Designing a minibinder against an ApeA N-terminal domain protein

The target was an ApeA N-terminal domain-containing protein from Bacillota.

Target sequence: MIDVTNEIKKWDKEFLENENKDILYEIAFFKIFVKFEVFVSKVFIKYASGEGSEEGYIVKRKLAFKDEKHLKVFLKDGNSSFVNYYDKIPKLSKYIFEDKKDPFWLIFSSGSYSSYLNQMKAIRNYIAHESEESKKIYIEDVLRERSFVYPFEYLGKMNSKRGKTNYSILVGNILEMMNLLSDPASFLGDEDIKVKEIIQSKASSKV

Starting binder: SDLLEELAKALKAAAKVDPSSLFDILREVQRRFFKAFAEDDDSEEFLKALSELEQVILDALRRADDDS

All structures and effects on binding described here were computed by a prediction model, and none was measured in a laboratory.

The first variant combined Q30F in the binder's second helix with I57L in its third. Its predicted effect was negative, so the starting design remained the running best. Gln30 had hydrogen-bonded to target Glu26, a bond that phenylalanine cannot make. The ring lay instead against target Ile27, Phe30 and Ile127, Leu57 reached target Ile27, and the binder shifted position. The added hydrophobic contact apparently did not make up for the disturbance.

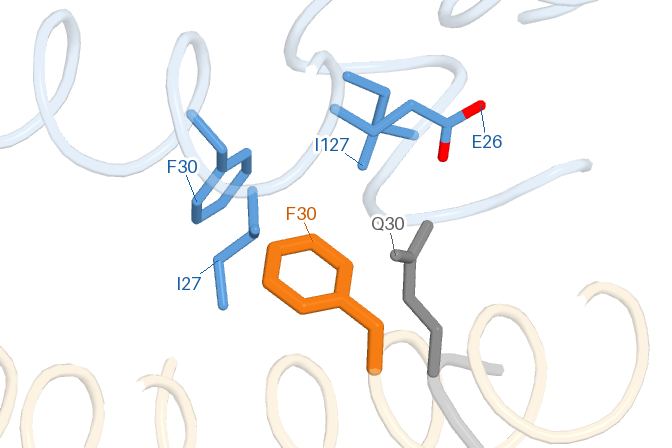
Q30F near target Glu26, Ile27, Phe30 and Ile127, with the old side chain gray, the new one orange and target residues blue. Throughout, dashed lines are the polar contacts of just the one model drawn; the description keeps to bonds found in a majority of the models.

R31F in the second helix, with L53M and E54S in the third, had a strongly negative predicted effect. The model could not place this binder reliably. In the running best, Arg31 formed a salt bridge with target Glu130, Leu53 touched target Ile27, and Glu54 paired with target Lys10 and Lys31. Removing charge pairs from both helices may have been costly.

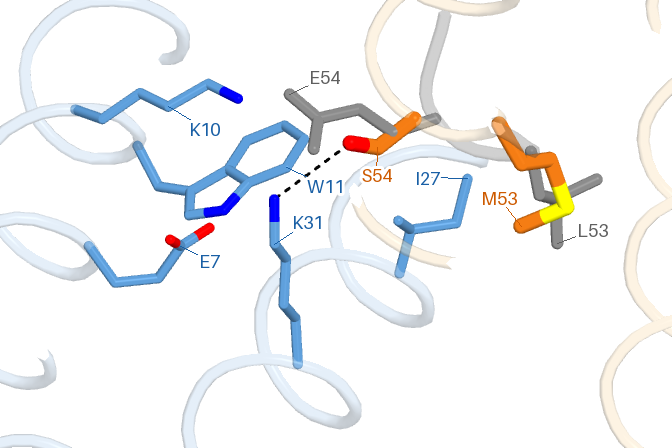
E54S and L53M with target Glu7, Lys10, Trp11, Ile27 and Lys31.

For L53Y with E54M, the predicted effect was also strongly negative, and the binder's position was again uncertain. Arg31 was kept this time, so replacing the other two residues was enough to do harm. Methionine cannot pair with the target's lysines, and tyrosine may have been too bulky beside target Ile27.

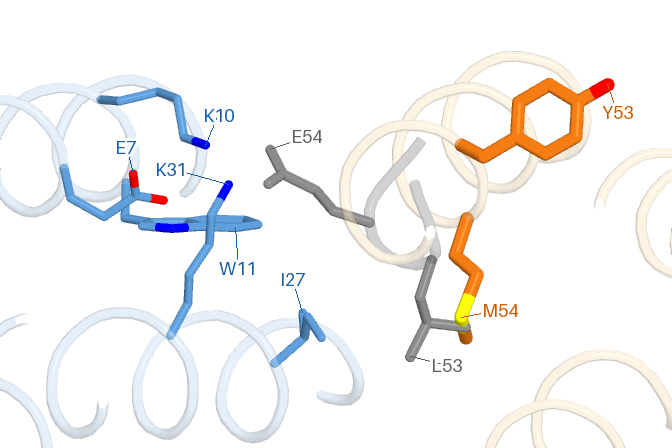
E54M and L53Y laid onto the earlier design's pose, near target Lys10, Trp11, Ile27 and Lys31.

Pairing A10R with Q30K gave a negative predicted effect. Position 10, in the first helix, had no lasting contact with the target before or after. Lys30 formed salt bridges with target Glu26 and Glu130, but binder Arg27 lost its own bridge to Glu26 and its contact with target Ile23. The lysine may simply have competed with its neighbour.

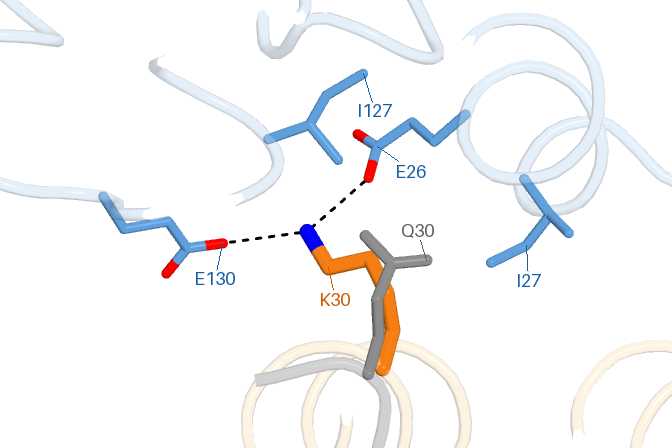
Q30K among target Glu26, Ile27, Ile127 and Glu130.

The next variant carried R27W and A38F, both in the second helix, and the predicted effect was negative. Trp27 lay against target Asp22, Ile23, Glu26 and Phe152, while Phe38 reached target Arg124, Ala128 and His129. Against this added packing, Arg27's salt bridges to target Glu26 and Glu130 disappeared, as did the hydrogen bond from binder Gln30.

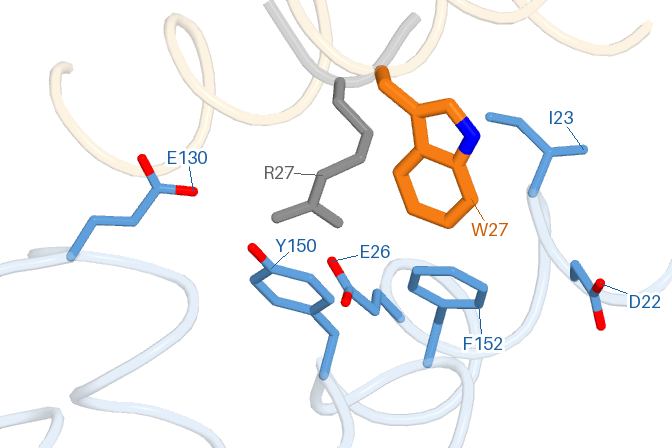
R27W beside target Asp22, Ile23, Glu26, Glu130 and Phe152.

Q30K together with F34L produced a large negative predicted effect. No dependable binding position emerged. Binder Phe34, in the second helix, had rested on target Phe30, Ile127 and Ala128, a hydrophobic patch well suited to a flat ring. The earlier Lys30 variant had suffered less, which cast suspicion on the smaller leucine or on the combination.

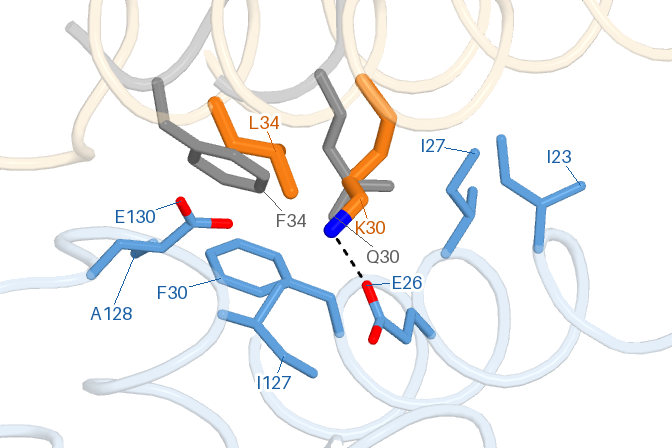
F34L and Q30K near target Glu26, Phe30, Ile127, Ala128 and Glu130.

When A38F was combined with S43P, the predicted effect was positive, and this variant became the running best. Ala38 had only grazed target His129, whereas the ring spread over target Val83, Arg124, Asn125, Ala128 and His129. Pro43 sat near the start of the third helix, where proline is easily tolerated, and met target Val38 and Phe82. Binder Phe34 also gained target Glu26 and Ile27, although Gln30's hydrogen bond and Arg31's salt bridge were lost. Since A38F had also appeared in a poorer variant, it could not take the credit alone.

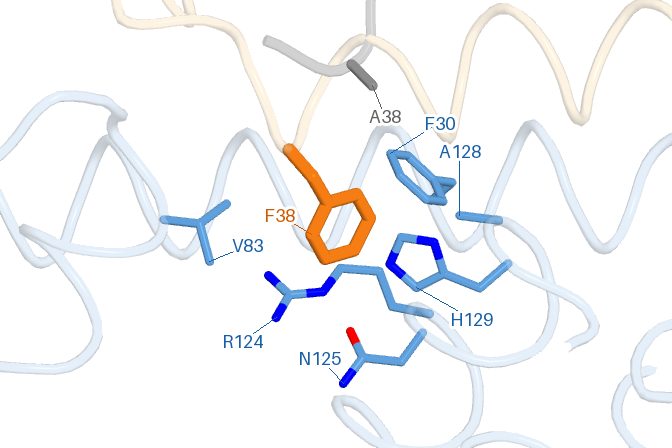
A38F with target Val83, Arg124, Asn125, Ala128 and His129, the old binder laid onto the new pose.

A negative predicted effect followed from Q30M with F34I. Met30 settled against target Ile27, but Ile34 fell short of target Glu26 and Ile27, both of which the ring had reached. Nearby, binder Phe37 lost target Phe30 and Val34. The shorter, branched side chain probably filled this site less well.

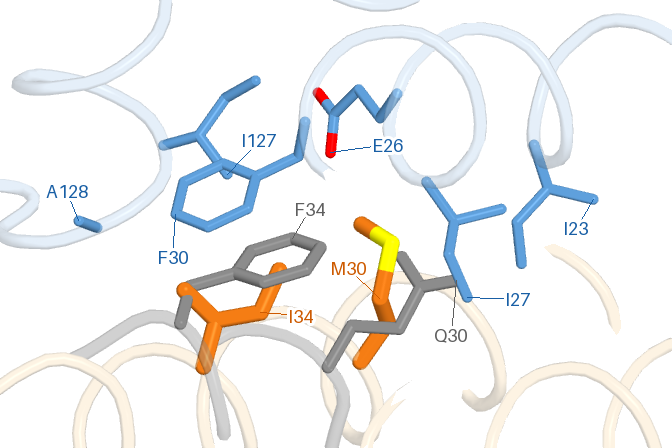
F34I and Q30M near target Glu26, Ile27, Phe30, Ile127 and Ala128.

E39Y, at the end of the second helix, was tried with E54K, and the predicted effect was negative. Where Glu39 had made little contact, Tyr39 met target Phe30 and Val34 and hydrogen-bonded to target Arg124. Lys54 stayed against target Trp11 and reached target Glu14, but gave up the bridges to target Lys10 and Lys31. As with serine and methionine here, the result suggested that the acid mattered, despite its closeness to target Glu7.

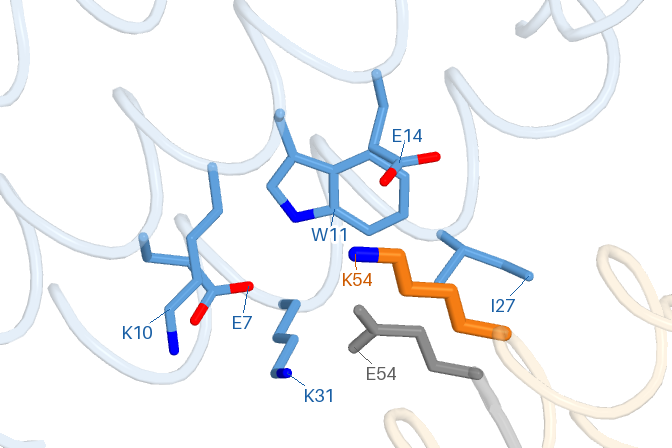
E54K among target Glu7, Lys10, Trp11, Glu14 and Lys31.

The combination of F38M, D40E and S51A had a negative predicted effect. Met38 kept only target Ala128 and His129 from the ring's broad footprint. In the loop between the second and third helices, Glu40 lost the backbone hydrogen bond that Asp40 had made with target Phe82. Ala51, in the third helix, lacked the hydroxyl that had bonded to target Lys31. Any of these losses could have contributed.

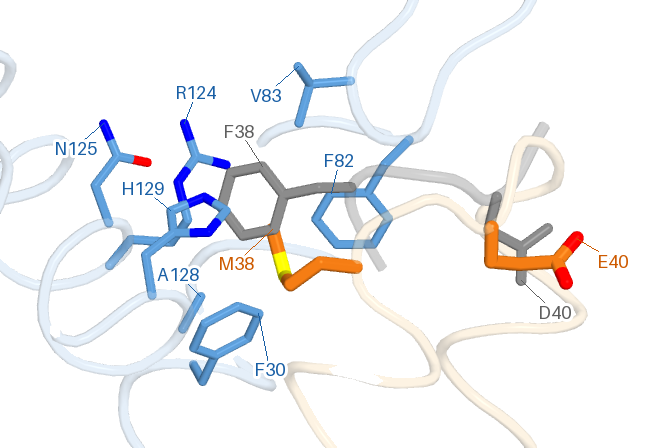
F38M and D40E near target Phe82, Val83, Arg124, Ala128 and His129.

With F34Y and F37V, both in the second helix, the predicted effect was negative. Tyr34 held the hydrophobic patch but lost target Glu26 and Ile27. Phe37 had spanned target Phe30, Val34, Phe82, Val83 and Arg124, while valine made no lasting contact and was probably too short. Binder Phe38 also slipped away from target Val83 and Asn125.

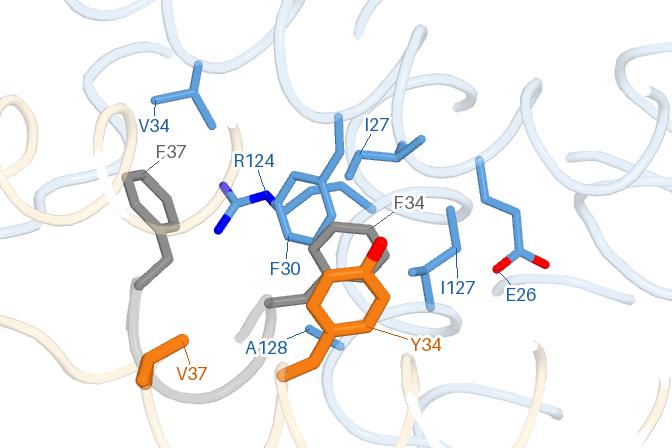
F34Y and F37V with target Ile27, Phe30, Val34, Arg124 and Ile127.

F37Y with R62K had a positive predicted effect and was carried forward as the running best. Tyr37 kept most of the ring's packing and added a hydrogen bond to target Glu37, while binder Phe38 gained a backbone hydrogen bond to target Ser81. In the third helix, Arg62 had only brushed target Glu14, and Lys62 made no lasting contact. The tyrosine was therefore the likelier cause, its hydroxyl suiting an acid at the edge of a hydrophobic surface.

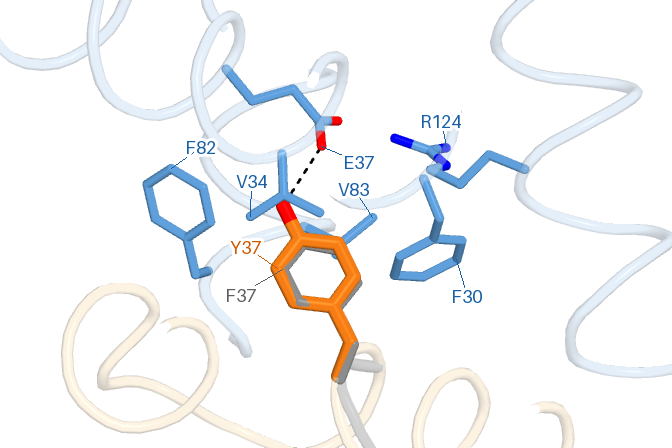
F37Y beside target Phe30, Val34, Glu37, Phe82 and Val83.

For R27K, F34V and K35F, all in the second helix, the predicted effect was strongly negative. The binder could not be positioned with confidence. Arg27 had touched target Ile23 and Phe152 and paired with target Glu130, while Lys35 had only skimmed target Ala128 and His129. Shrinking Phe34 to valine was a plausible cause, given the other replacements there.

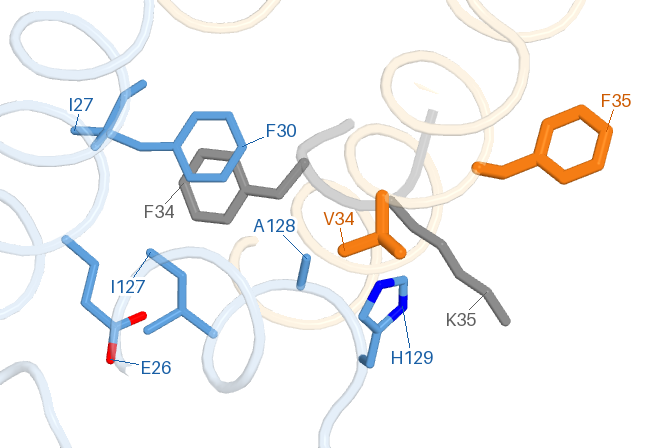
F34V and K35F laid onto the earlier design's pose, near target Phe30, Ile127, Ala128 and His129.

The variant with Q30D, L50N and I57L showed a large negative predicted effect. Asp30 lost target Ile23 and brought a negative charge near target Glu26. In the third helix, Asn50 hydrogen-bonded to target Lys31 but gave up leucine's contact with target Ile27, and Leu57 found no steady partner. Polar groups probably suited the surface around Ile27 poorly when they displaced packing.

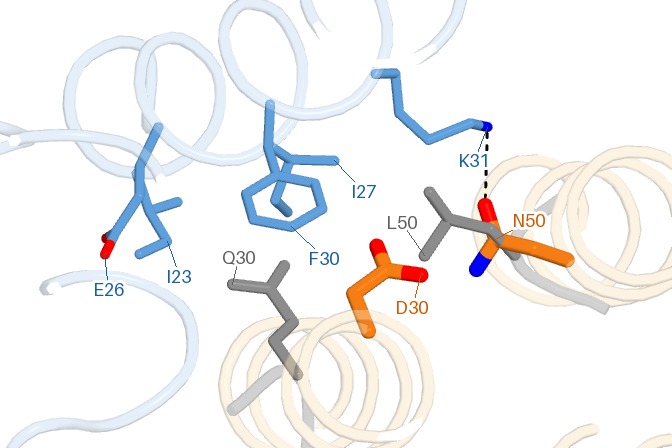
L50N and Q30D near target Ile23, Glu26, Ile27, Phe30 and Lys31.

R27W, D40S and D65Q together gave a positive predicted effect, making this variant the running best. Trp27 traded the salt bridge with target Glu130 for packing against target Asp22, while keeping target Ile23 and Phe152. Ser40 preserved the backbone bond to target Phe82. Gln65, at the end of the third helix, hydrogen-bonded to the backbone of target Glu19, and binder Gln30 to that of target Ile23. R27W had earlier belonged to a poorer variant. Arginine no longer had a bridge to target Glu26 to lose, which may have helped, but the accompanying changes also differed.

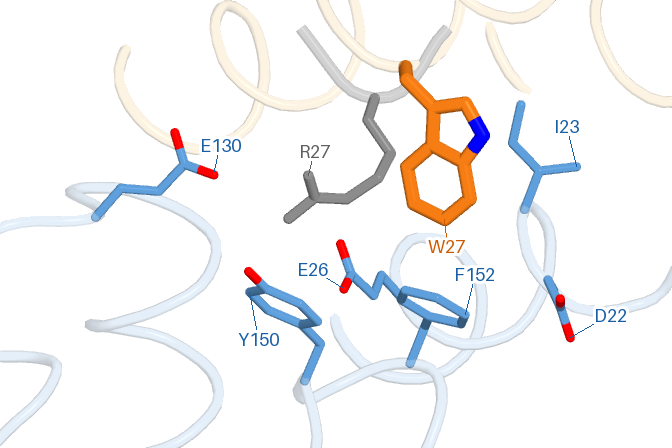
R27W with target Asp22, Ile23, Glu26, Glu130 and Phe152.

The predicted effect of F34L with L61Q was negative. Leu34 retained target Phe30 and Ala128 but lost target Glu26, Ile27 and Ile127. In the third helix, Leu61 had covered target Ile23 and Leu24, whereas Gln61 turned to target Asn18 and bonded to the backbone of target Asn20. That bond apparently did not repay the hydrophobic contact lost at both sites.

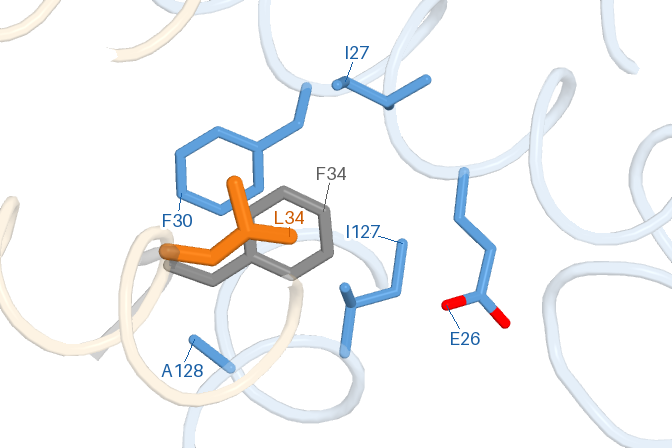
F34L near target Glu26, Ile27, Phe30, Ile127 and Ala128.

Combining R32E, L50F and L58I led to a negative predicted effect. Position 32, in the second helix, stayed clear of the target, and Phe50 touched target Ile27 and Lys31 as leucine had. Ile58, in the third helix, exchanged target Leu24 for Trp11. Binder Phe34 and Leu53 both lost target Ile27, perhaps crowded out by the larger ring, and Gln30 lost its backbone bond.

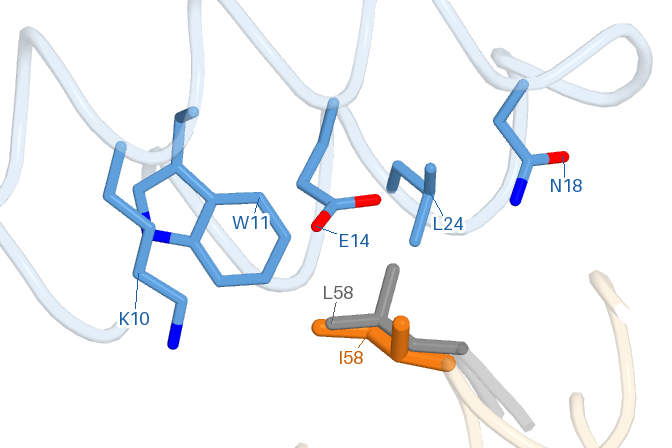
L58I among target Lys10, Trp11, Glu14, Asn18 and Leu24.

The best design overall was thus the one made by R27W, D40S and D65Q, which also inherited A38F, S43P, F37Y and R62K. It was predicted to be far better than the start, with a confidently modelled interface.

Final binder: SDLLEELAKALKAAAKVDPSSLFDILWEVQRRFFKAYFESDDPEEFLKALSELEQVILDALKRAQDDS

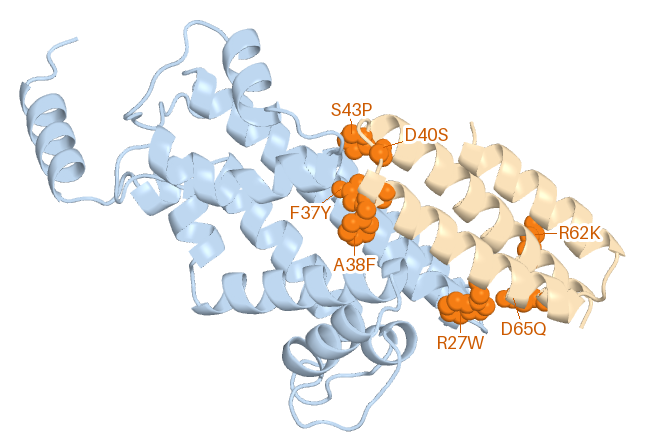
The whole final complex, with the target pale blue, the binder pale orange and side chains that differ from the start as orange spheres.

The predictions favored aromatic side chains along the binder's second helix: Phe34 over target Phe30, Ile127 and Ala128, Tyr37 reaching target Glu37, and Phe38 between target Val83 and His129. Trp27 fitted beside target Ile23 and Phe152, though it helped in only one combination. On the third helix, they favored Pro43 near target Phe82 and leucines at 50, 53, 58 and 61 along target Ile23, Leu24 and Ile27. The favored polar contacts were Glu54 with target Lys10 and Lys31, Ser51 with target Lys31, Arg31 with target Glu130, and backbone bonds involving binder Gln30, Ser40 and Gln65.

The predictions disfavored variants that replaced Phe34, Gln30 or Glu54, shrank the rings at 37 or 38, or put polar residues at 50 or 61. Because changes always came in groups, these preferences remain inferences, best supported where several different replacements pointed the same way.